# Refining a minibinder against a FeoA-like domain

The target is a ferrous iron transporter FeoA-like domain-containing protein from Bacillota.

Target sequence: MKTLKEAKVKETVIVTAVHGSGAIKRRVMDMGITKGVQIYVRKVAPLGDPIEITVRNYELSIRKADAEIIQVETA

Starting binder: SKKIAKELKKLFDKLDDIVKKVTGEGLENARKMLKHMLKKGEIEEVKKFFFPLIDGYKDDELFSKKAVKELDKIKKEVEELFQ

This is the structural model for those sequences.
Amino acid sequence: MKTLKEAKVKETVIVTAVHGSGAIKRRVMDMGITKGVQIYVRKVAPLGDPIEITVRNYELSIRKADAEIIQVETA
Amino acid sequence: SKKIAKELKKLFDKLDDIVKKVTGEGLENARKMLKHMLKKGEIEEVKKFFFPLIDGYKDDELFSKKAVKELDKIKKEVEELFQ
Repeated sequence: MKTLKEAKVKETVIVTAVHGSGAIKRRVMDMGITKGVQIYVRKVAPLGDPIEITVRNYELSIRKADAEIIQVETA
Repeated sequence: SKKIAKELKKLFDKLDDIVKKVTGEGLENARKMLKHMLKKGEIEEVKKFFFPLIDGYKDDELFSKKAVKELDKIKKEVEELFQ
């Protein structure tokens, strides 16, 4: 299973599932990250966290732990 | 249009109020995303953004049948704006 955490810089991925529940899942949904959405990985901070992404043409930072619940495939 | 954008903001406020009431946390990132889409005139993208968000909360364990009914009402109102 590939998650957004394993996506490479400058890779475009498509969300296939958002796992988990509760506050973590709600935080991910609040970022507009739902099944079928494209995510572009712009860069990763020097310490590997956070991950800078583009979702729905909007730039966001996502924590590595939240990225782990987002199942993806290469676009 | 400016009229549809205004109505979409009102409906998002209603959604934010319900989510905040039920979960204790607002939709801060989603609101910024909405404002960005509206500034760019991406009205149709707001619909594609709004529906999965509402549907996600309908599946959340904290949302009672009453809260789900309120979410469905907001979803229907959004649909009517695009008719």

The binder is an 83-residue helical protein that meets the target mainly through its second and third helices. The start of helix 2 hydrogen-bonds to target Asp30, while binder Met33 and His36 lie against target Tyr58. Helix 3 covers target Met29 and Thr34, and binder Asp60, in the following loop, forms a salt bridge with target Arg26.

All structures and binding effects here are computed, not measured. Each variant is built on, and compared with, the best design so far, the incumbent. Mutations always refer to the binder.

## Variant 1

Leu27Glu and Asp60Asn alter residues contacting target Asp30 and Arg26, respectively, while Met37Tyr replaces one resting on target Arg56. The predicted complex is less stable than the starting one. Tyr37 hydrogen-bonds to the target backbone, but Asn60 gives up its salt bridge. Glu27 pairs with target Arg26 instead, at the probable cost of repulsion from target Asp30.

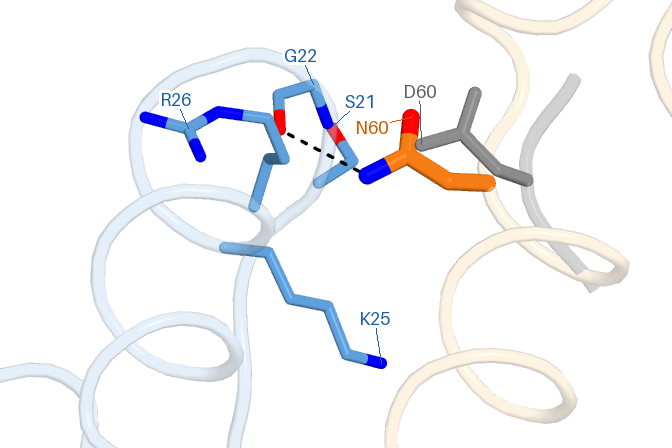
Asp60Asn near target Gly22 and Arg26, with the old side chain gray, the new one orange and target residues blue. In every panel, a dashed line is a polar contact in that particular model; the description keeps to bonds found in a majority of the models.

## Variant 2

Glu28Pro changes a residue that grazes target Asp30, and Ala30Ser one that packs against it and bonds to it through the main chain. Predicted binding is stronger, and both are kept. Ser30 adds hydrogen bonds to the aspartate's side chain and backbone, while proline may stiffen the start of helix 2. Either could contribute.

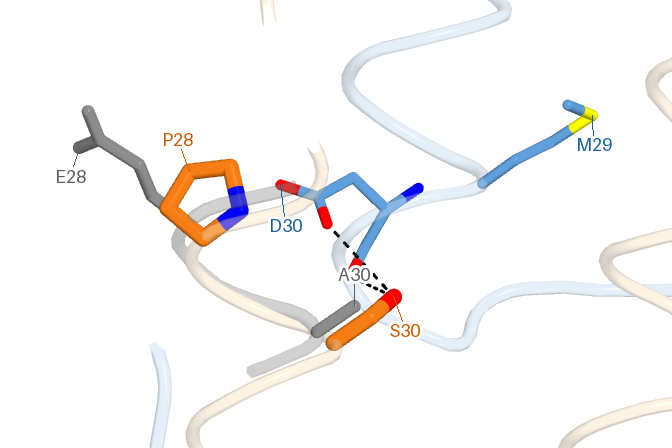
Ala30Ser and Glu28Pro beside target Met29 and Asp30.

## Variant 3

Met37Tyr returns at the contact with target Arg56, now with Gly56Ala, where glycine scarcely reaches target Met29. Modelled binding is enhanced, and this becomes the incumbent. Tyr37 bonds to the backbone of target Arg56, and Ala56 packs on the methionine, plausibly steadying its own helix too. Binder Glu45, Lys48 and Tyr57 also gain hydrogen bonds to the target.

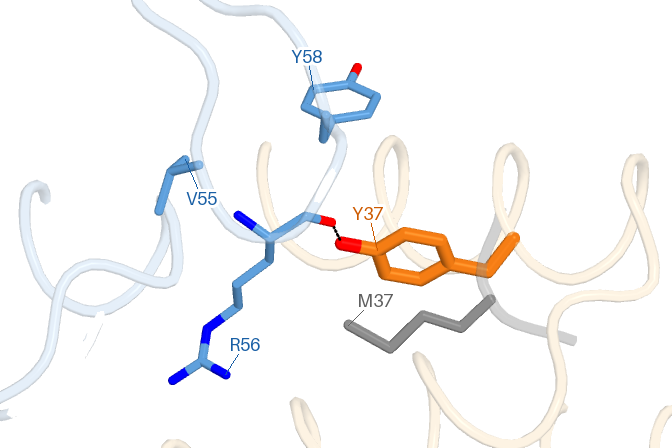
Met37Tyr beside target Val55, Arg56 and Tyr58.

## Variant 4

Lys32Leu, Leu53Val and Leu62Val change residues that only brush the target, while Ala56Val enlarges one packed on target Met29. The modelled complex appears less stable than the incumbent. Contacts hardly change, so they explain little, though valine's poor helix propensity may matter at positions 53 and 56.

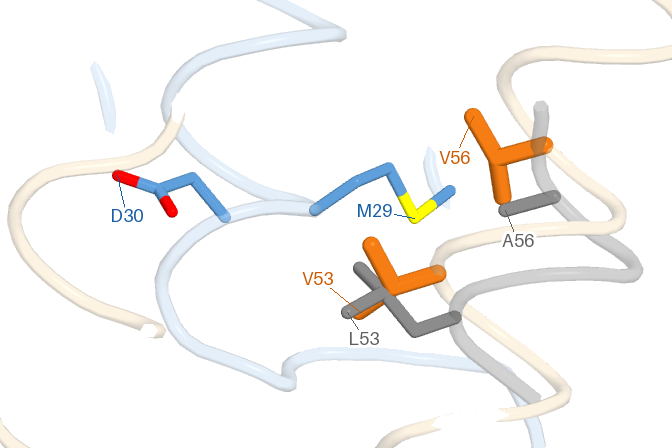
Ala56Val and Leu53Val near target Met29 and Asp30.

## Variant 5

Asn29Val and Ser30Asn replace the residues hydrogen-bonded to target Asp30, and Leu53Tyr enlarges a light contact nearby. Predicted binding is far weaker. The variant finds no reliable docking position, so its contacts cannot be read. Disruption around the aspartate is plausible, as is crowding by tyrosine.

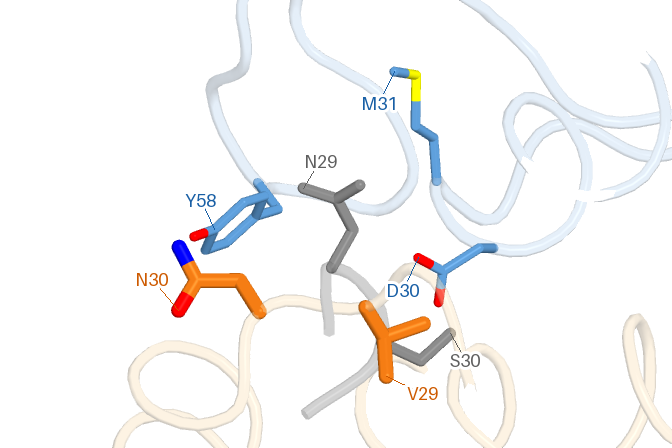
Asn29Val and Ser30Asn laid onto the earlier design's pose, near target Asp30, Met31 and Tyr58.

## Variant 6

His36Tyr changes a ring lying against target Tyr58, and Lys58Met a residue without steady target contact. Computed binding is diminished. Tyr36 keeps the packing, but binder Glu45 and Tyr57 lose their hydrogen bonds to the target, perhaps through a small shift in the fit.

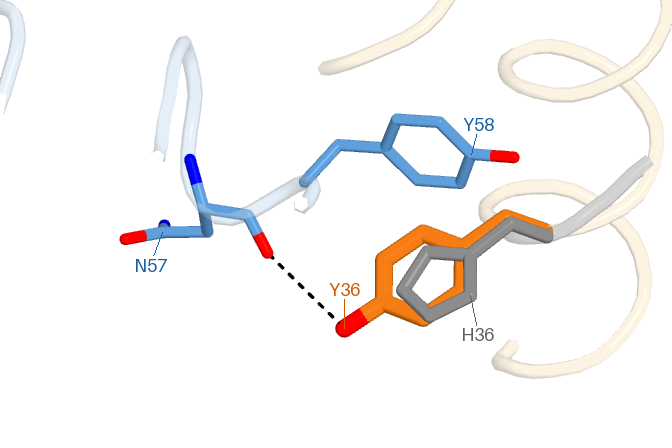
His36Tyr beside target Asn57 and Tyr58.

## Variant 7

Tyr37Phe and Glu45Asn alter residues hydrogen-bonded to target Arg56 and Asn57, respectively; Leu62Asp changes one grazing target Arg26. The complex is predicted to be less stable. Phe37 packs but has no hydroxyl to bond with, and Asn45 makes only glancing contact. A new salt bridge from Asp62 to target Arg26 apparently cannot compensate.

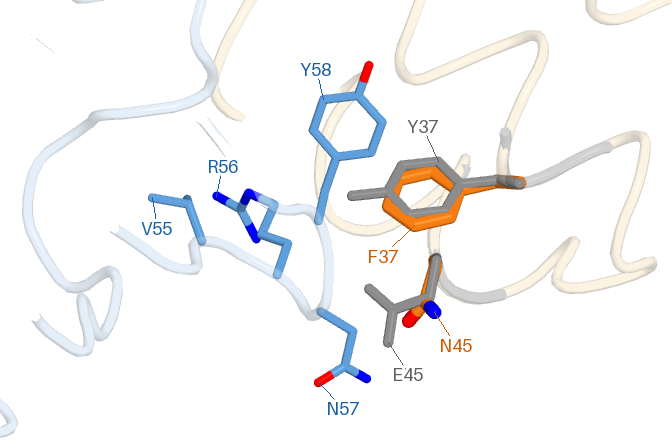
Tyr37Phe and Glu45Asn near target Arg56, Asn57 and Tyr58.

## Variant 8

Met33Arg, Lys48Ile and Phe49Thr replace residues contacting target Arg56, with Met33 also touching target Met31 and Tyr58. Lys32Gln changes a marginal contact. Against the incumbent, predicted binding is weaker. Arg33 bonds to the backbone of target Asp30 and Met31, but Ile48 loses a hydrogen bond and Thr49 loses contact. The site may prefer methionine's nonpolar packing to a charged group.

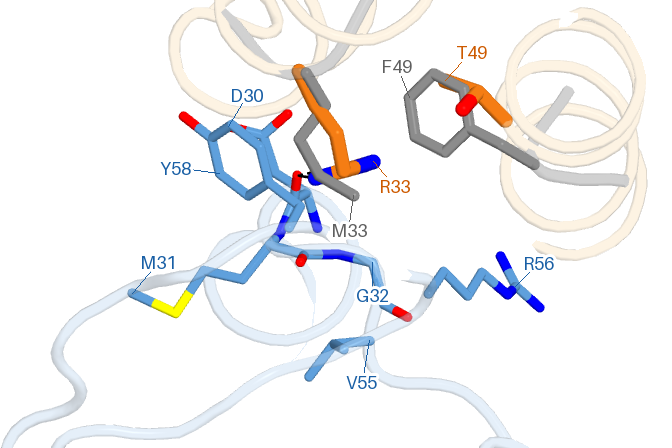
Met33Arg and Phe49Thr near target Asp30, Met31, Arg56 and Tyr58.

## Variant 9

Leu27Arg and Asn29His change neighbors of target Asp30, Met33Phe the residue spanning target Met31, Arg56 and Tyr58, and Glu45Ser the partner of target Asn57. Modelled binding falls sharply. Arg27 forms no salt bridge with the aspartate, His29 keeps only the main-chain hydrogen bond, Phe33 leaves target Arg56 and Ser45 disengages. These losses may add up.

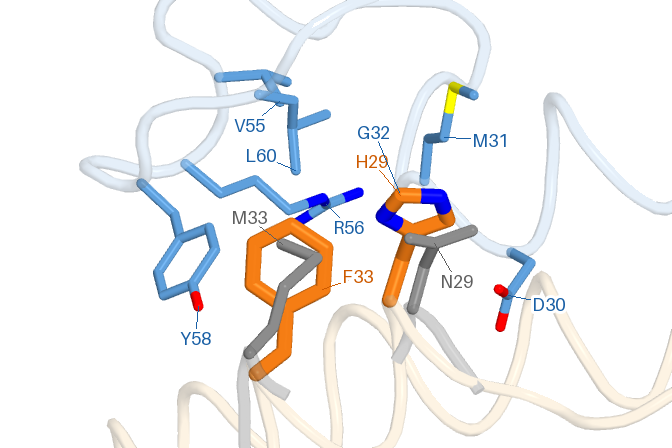
Met33Phe and Asn29His near target Asp30, Met31, Arg56 and Tyr58.

## Variant 10

Asn29Tyr replaces a side chain hydrogen-bonded to target Asp30, and Glu61Ser one without steady contact. The predicted complex is about as stable as the incumbent, which stays. Tyr29 retains the main-chain bond and adds packing on target Arg27, suggesting that the asparagine's amide is replaceable.

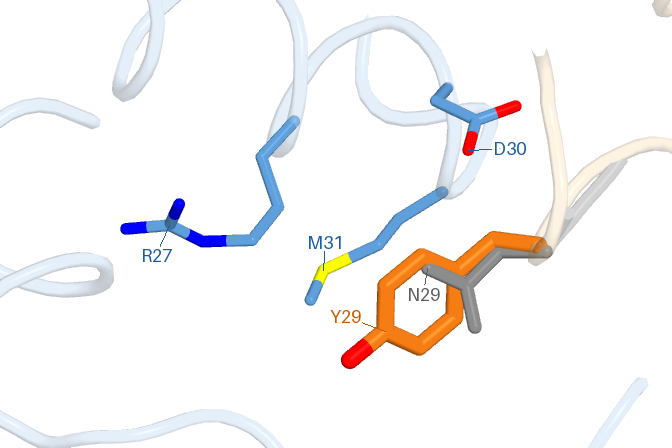
Asn29Tyr beside target Arg27, Asp30 and Met31.

## Variant 11

Leu27Glu and Glu45Ser recur as a pair, at the contacts with target Asp30 and Asn57. Computed binding is far weaker. Glu27 now scarcely touches the aspartate, as expected of like charges, and serine again seems too short to reach the asparagine.

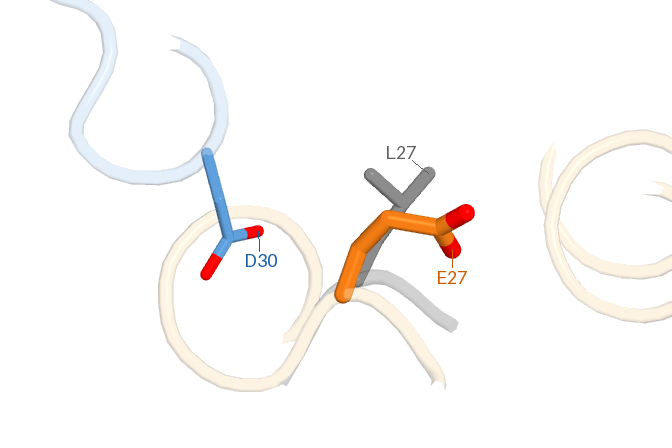
Leu27Glu beside target Asp30.

## Variant 12

Leu27Phe and Glu45Asn alter the same contacts with target Asp30 and Asn57. Predicted binding is greatly diminished. Phe27 still packs on the aspartate, while Asn45 makes no hydrogen bond and binder Tyr57 loses its own. The size of the drop is not obvious from these contacts.

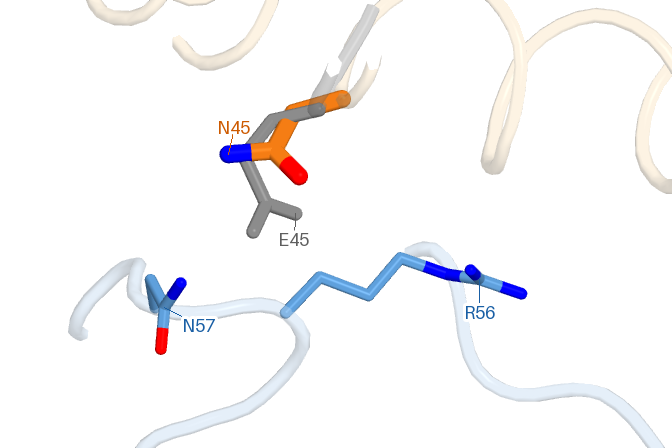
Glu45Asn near target Arg56 and Asn57.

## Variant 13

Asn29Gln, Tyr37Asn and Tyr57Phe change residues hydrogen-bonded to target Asp30, Arg56 and Arg26, respectively. The modelled complex appears as stable as the incumbent, and none is adopted. Gln29 keeps the main-chain bond, Asn37 bonds to target Arg56 and Asn57, and Phe57 packs on target Arg26 and Met29. Position 37 may need a polar group more than a ring.

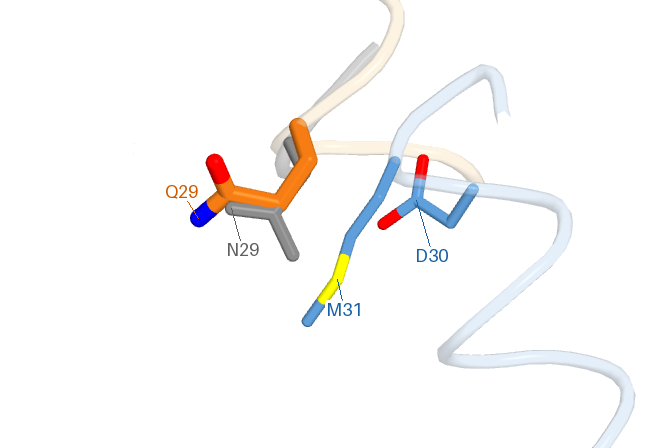
Asn29Gln beside target Asp30 and Met31.

## Variant 14

Leu27Phe, at the contact with target Asp30, now accompanies Leu62Met, which changes a residue grazing target Arg26. Predicted binding is weaker. Both contacts persist, but binder Glu45 and Tyr57 lose hydrogen bonds. With variant 12, this hints that the ring fits less well than leucine.

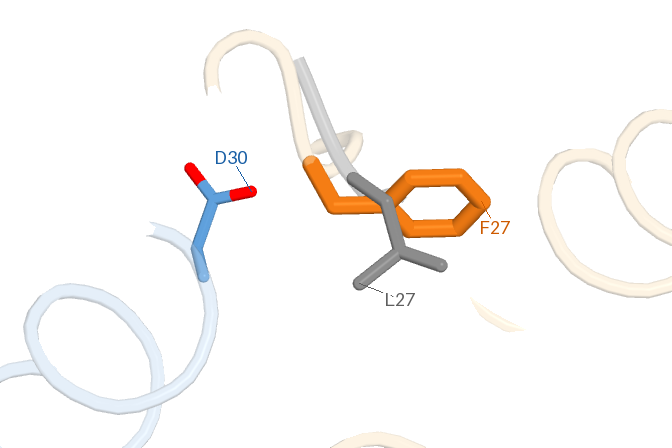
Leu27Phe beside target Asp30.

## Variant 15

Leu27Tyr and Asp60Trp put aromatic rings in place of the packing on target Asp30 and the salt bridge to target Arg26. Computed binding drops steeply. Both rings pack on the arginine, but that salt bridge is gone, as are hydrogen bonds along helix 3. Bulk seems a poor substitute for charge pairing here.

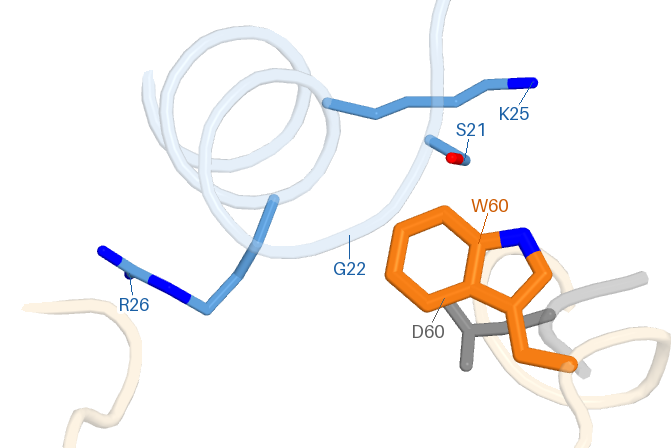
Asp60Trp near target Gly22 and Arg26.

## Variant 16

Asn29Glu and Tyr57Phe change hydrogen-bond partners of target Asp30 and Arg26, respectively. Phe49Leu trims a residue packed on target Arg56, and Glu44Asn alters one without steady contact. The predicted complex is more stable, and all four are carried forward. Glu29 keeps the main-chain bond, Phe57 keeps its packing and Leu49 touches only lightly. These contacts do not explain the gain, but the tyrosine hydroxyl appears dispensable.

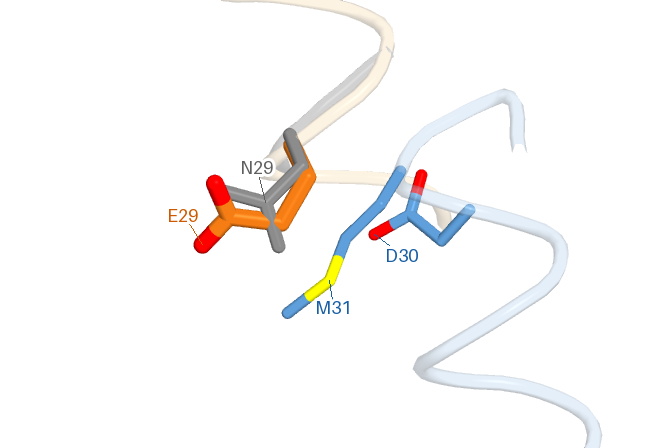
Asn29Glu beside target Asp30 and Met31.

## Variant 17

Glu45Asn again changes the partner of target Asn57, joined by Glu42Met and Glu79Ile at positions without steady contact. Predicted binding is stronger, giving a new incumbent. Asn45 now bonds to both target Asn57 and the backbone of target Arg56, Met42 brushes the former, and Ile79 stays clear. Asn45 made neither bond in variants 7 and 12, so its value probably depends on its surroundings.

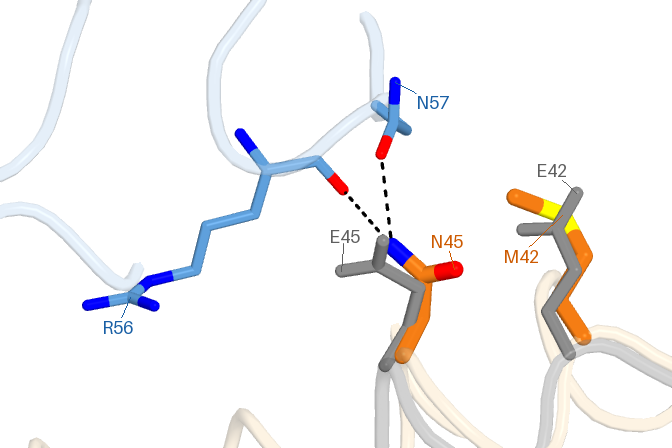
Glu45Asn and Glu42Met near target Arg56 and Asn57.

## Variant 18

Glu25Asp, Leu49Phe and Leu53Ile alter light contacts near target Arg26, Arg56 and Met29, respectively. Modelled binding is essentially unaffected, so the incumbent stays. Asp25 loses contact, Phe49 remains marginal and Ile53 packs on target Gly32. These positions seem to tolerate conservative changes.

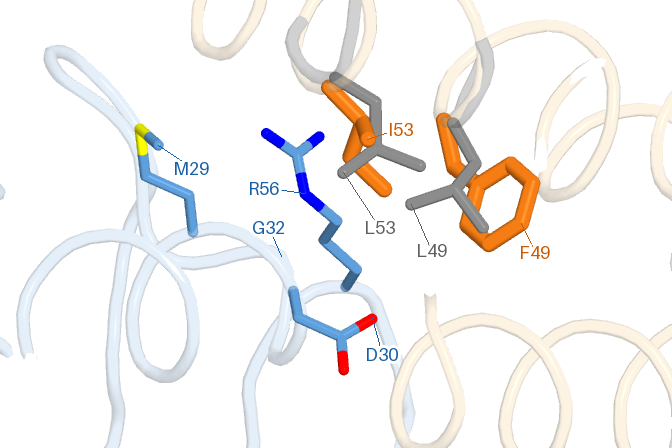
Leu53Ile and Leu49Phe near target Met29, Asp30, Gly32 and Arg56.

## The final design

Variant 17 is the best overall, combining the mutations of variants 2, 3, 16 and 17. It is predicted to bind far better than the starting design, with a confidently modelled interface.

Final binder: SKKIAKELKKLFDKLDDIVKKVTGEGLPESRKMLKHYLKKGMINNVKKLFFPLIDAFKDDELFSKKAVKELDKIKKEVIELFQ

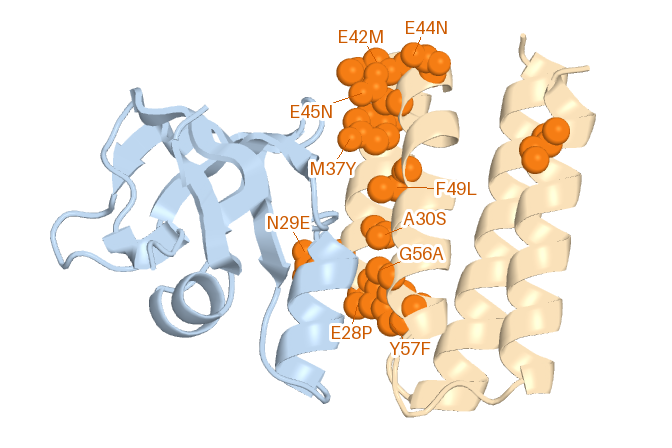
The final complex, with the target pale blue, the binder pale orange and side chains that differ from the start as orange spheres.

## What this target wants

Since mutations always came in groups, individual preferences remain inferences. Around target Asp30, the predictions favor a small hydrogen-bonding serine at binder position 30, preceded by proline at 28 and leucine at 27. Every variant replacing Leu27 with a charged or aromatic residue fared worse. Position 29 bonds through its main chain and accommodates several side chains.

Along target Arg56, Asn57 and Tyr58, they favor flexible, nonpolar Met33, the ring of His36, and polar groups at binder positions 37 and 45, finally tyrosine and asparagine. Binder Pro52 adds packing. Over target Met29 and Arg26, they favor small Ala56 and aromatic Phe57, with binder Thr23 packing on the arginine and acidic Asp60 and Glu61 pairing with it.

The predictions argue against losing the charge at 60, removing the hydrogen-bonding group at 37, shortening 45 to serine, or swapping Met33 for arginine or phenylalanine.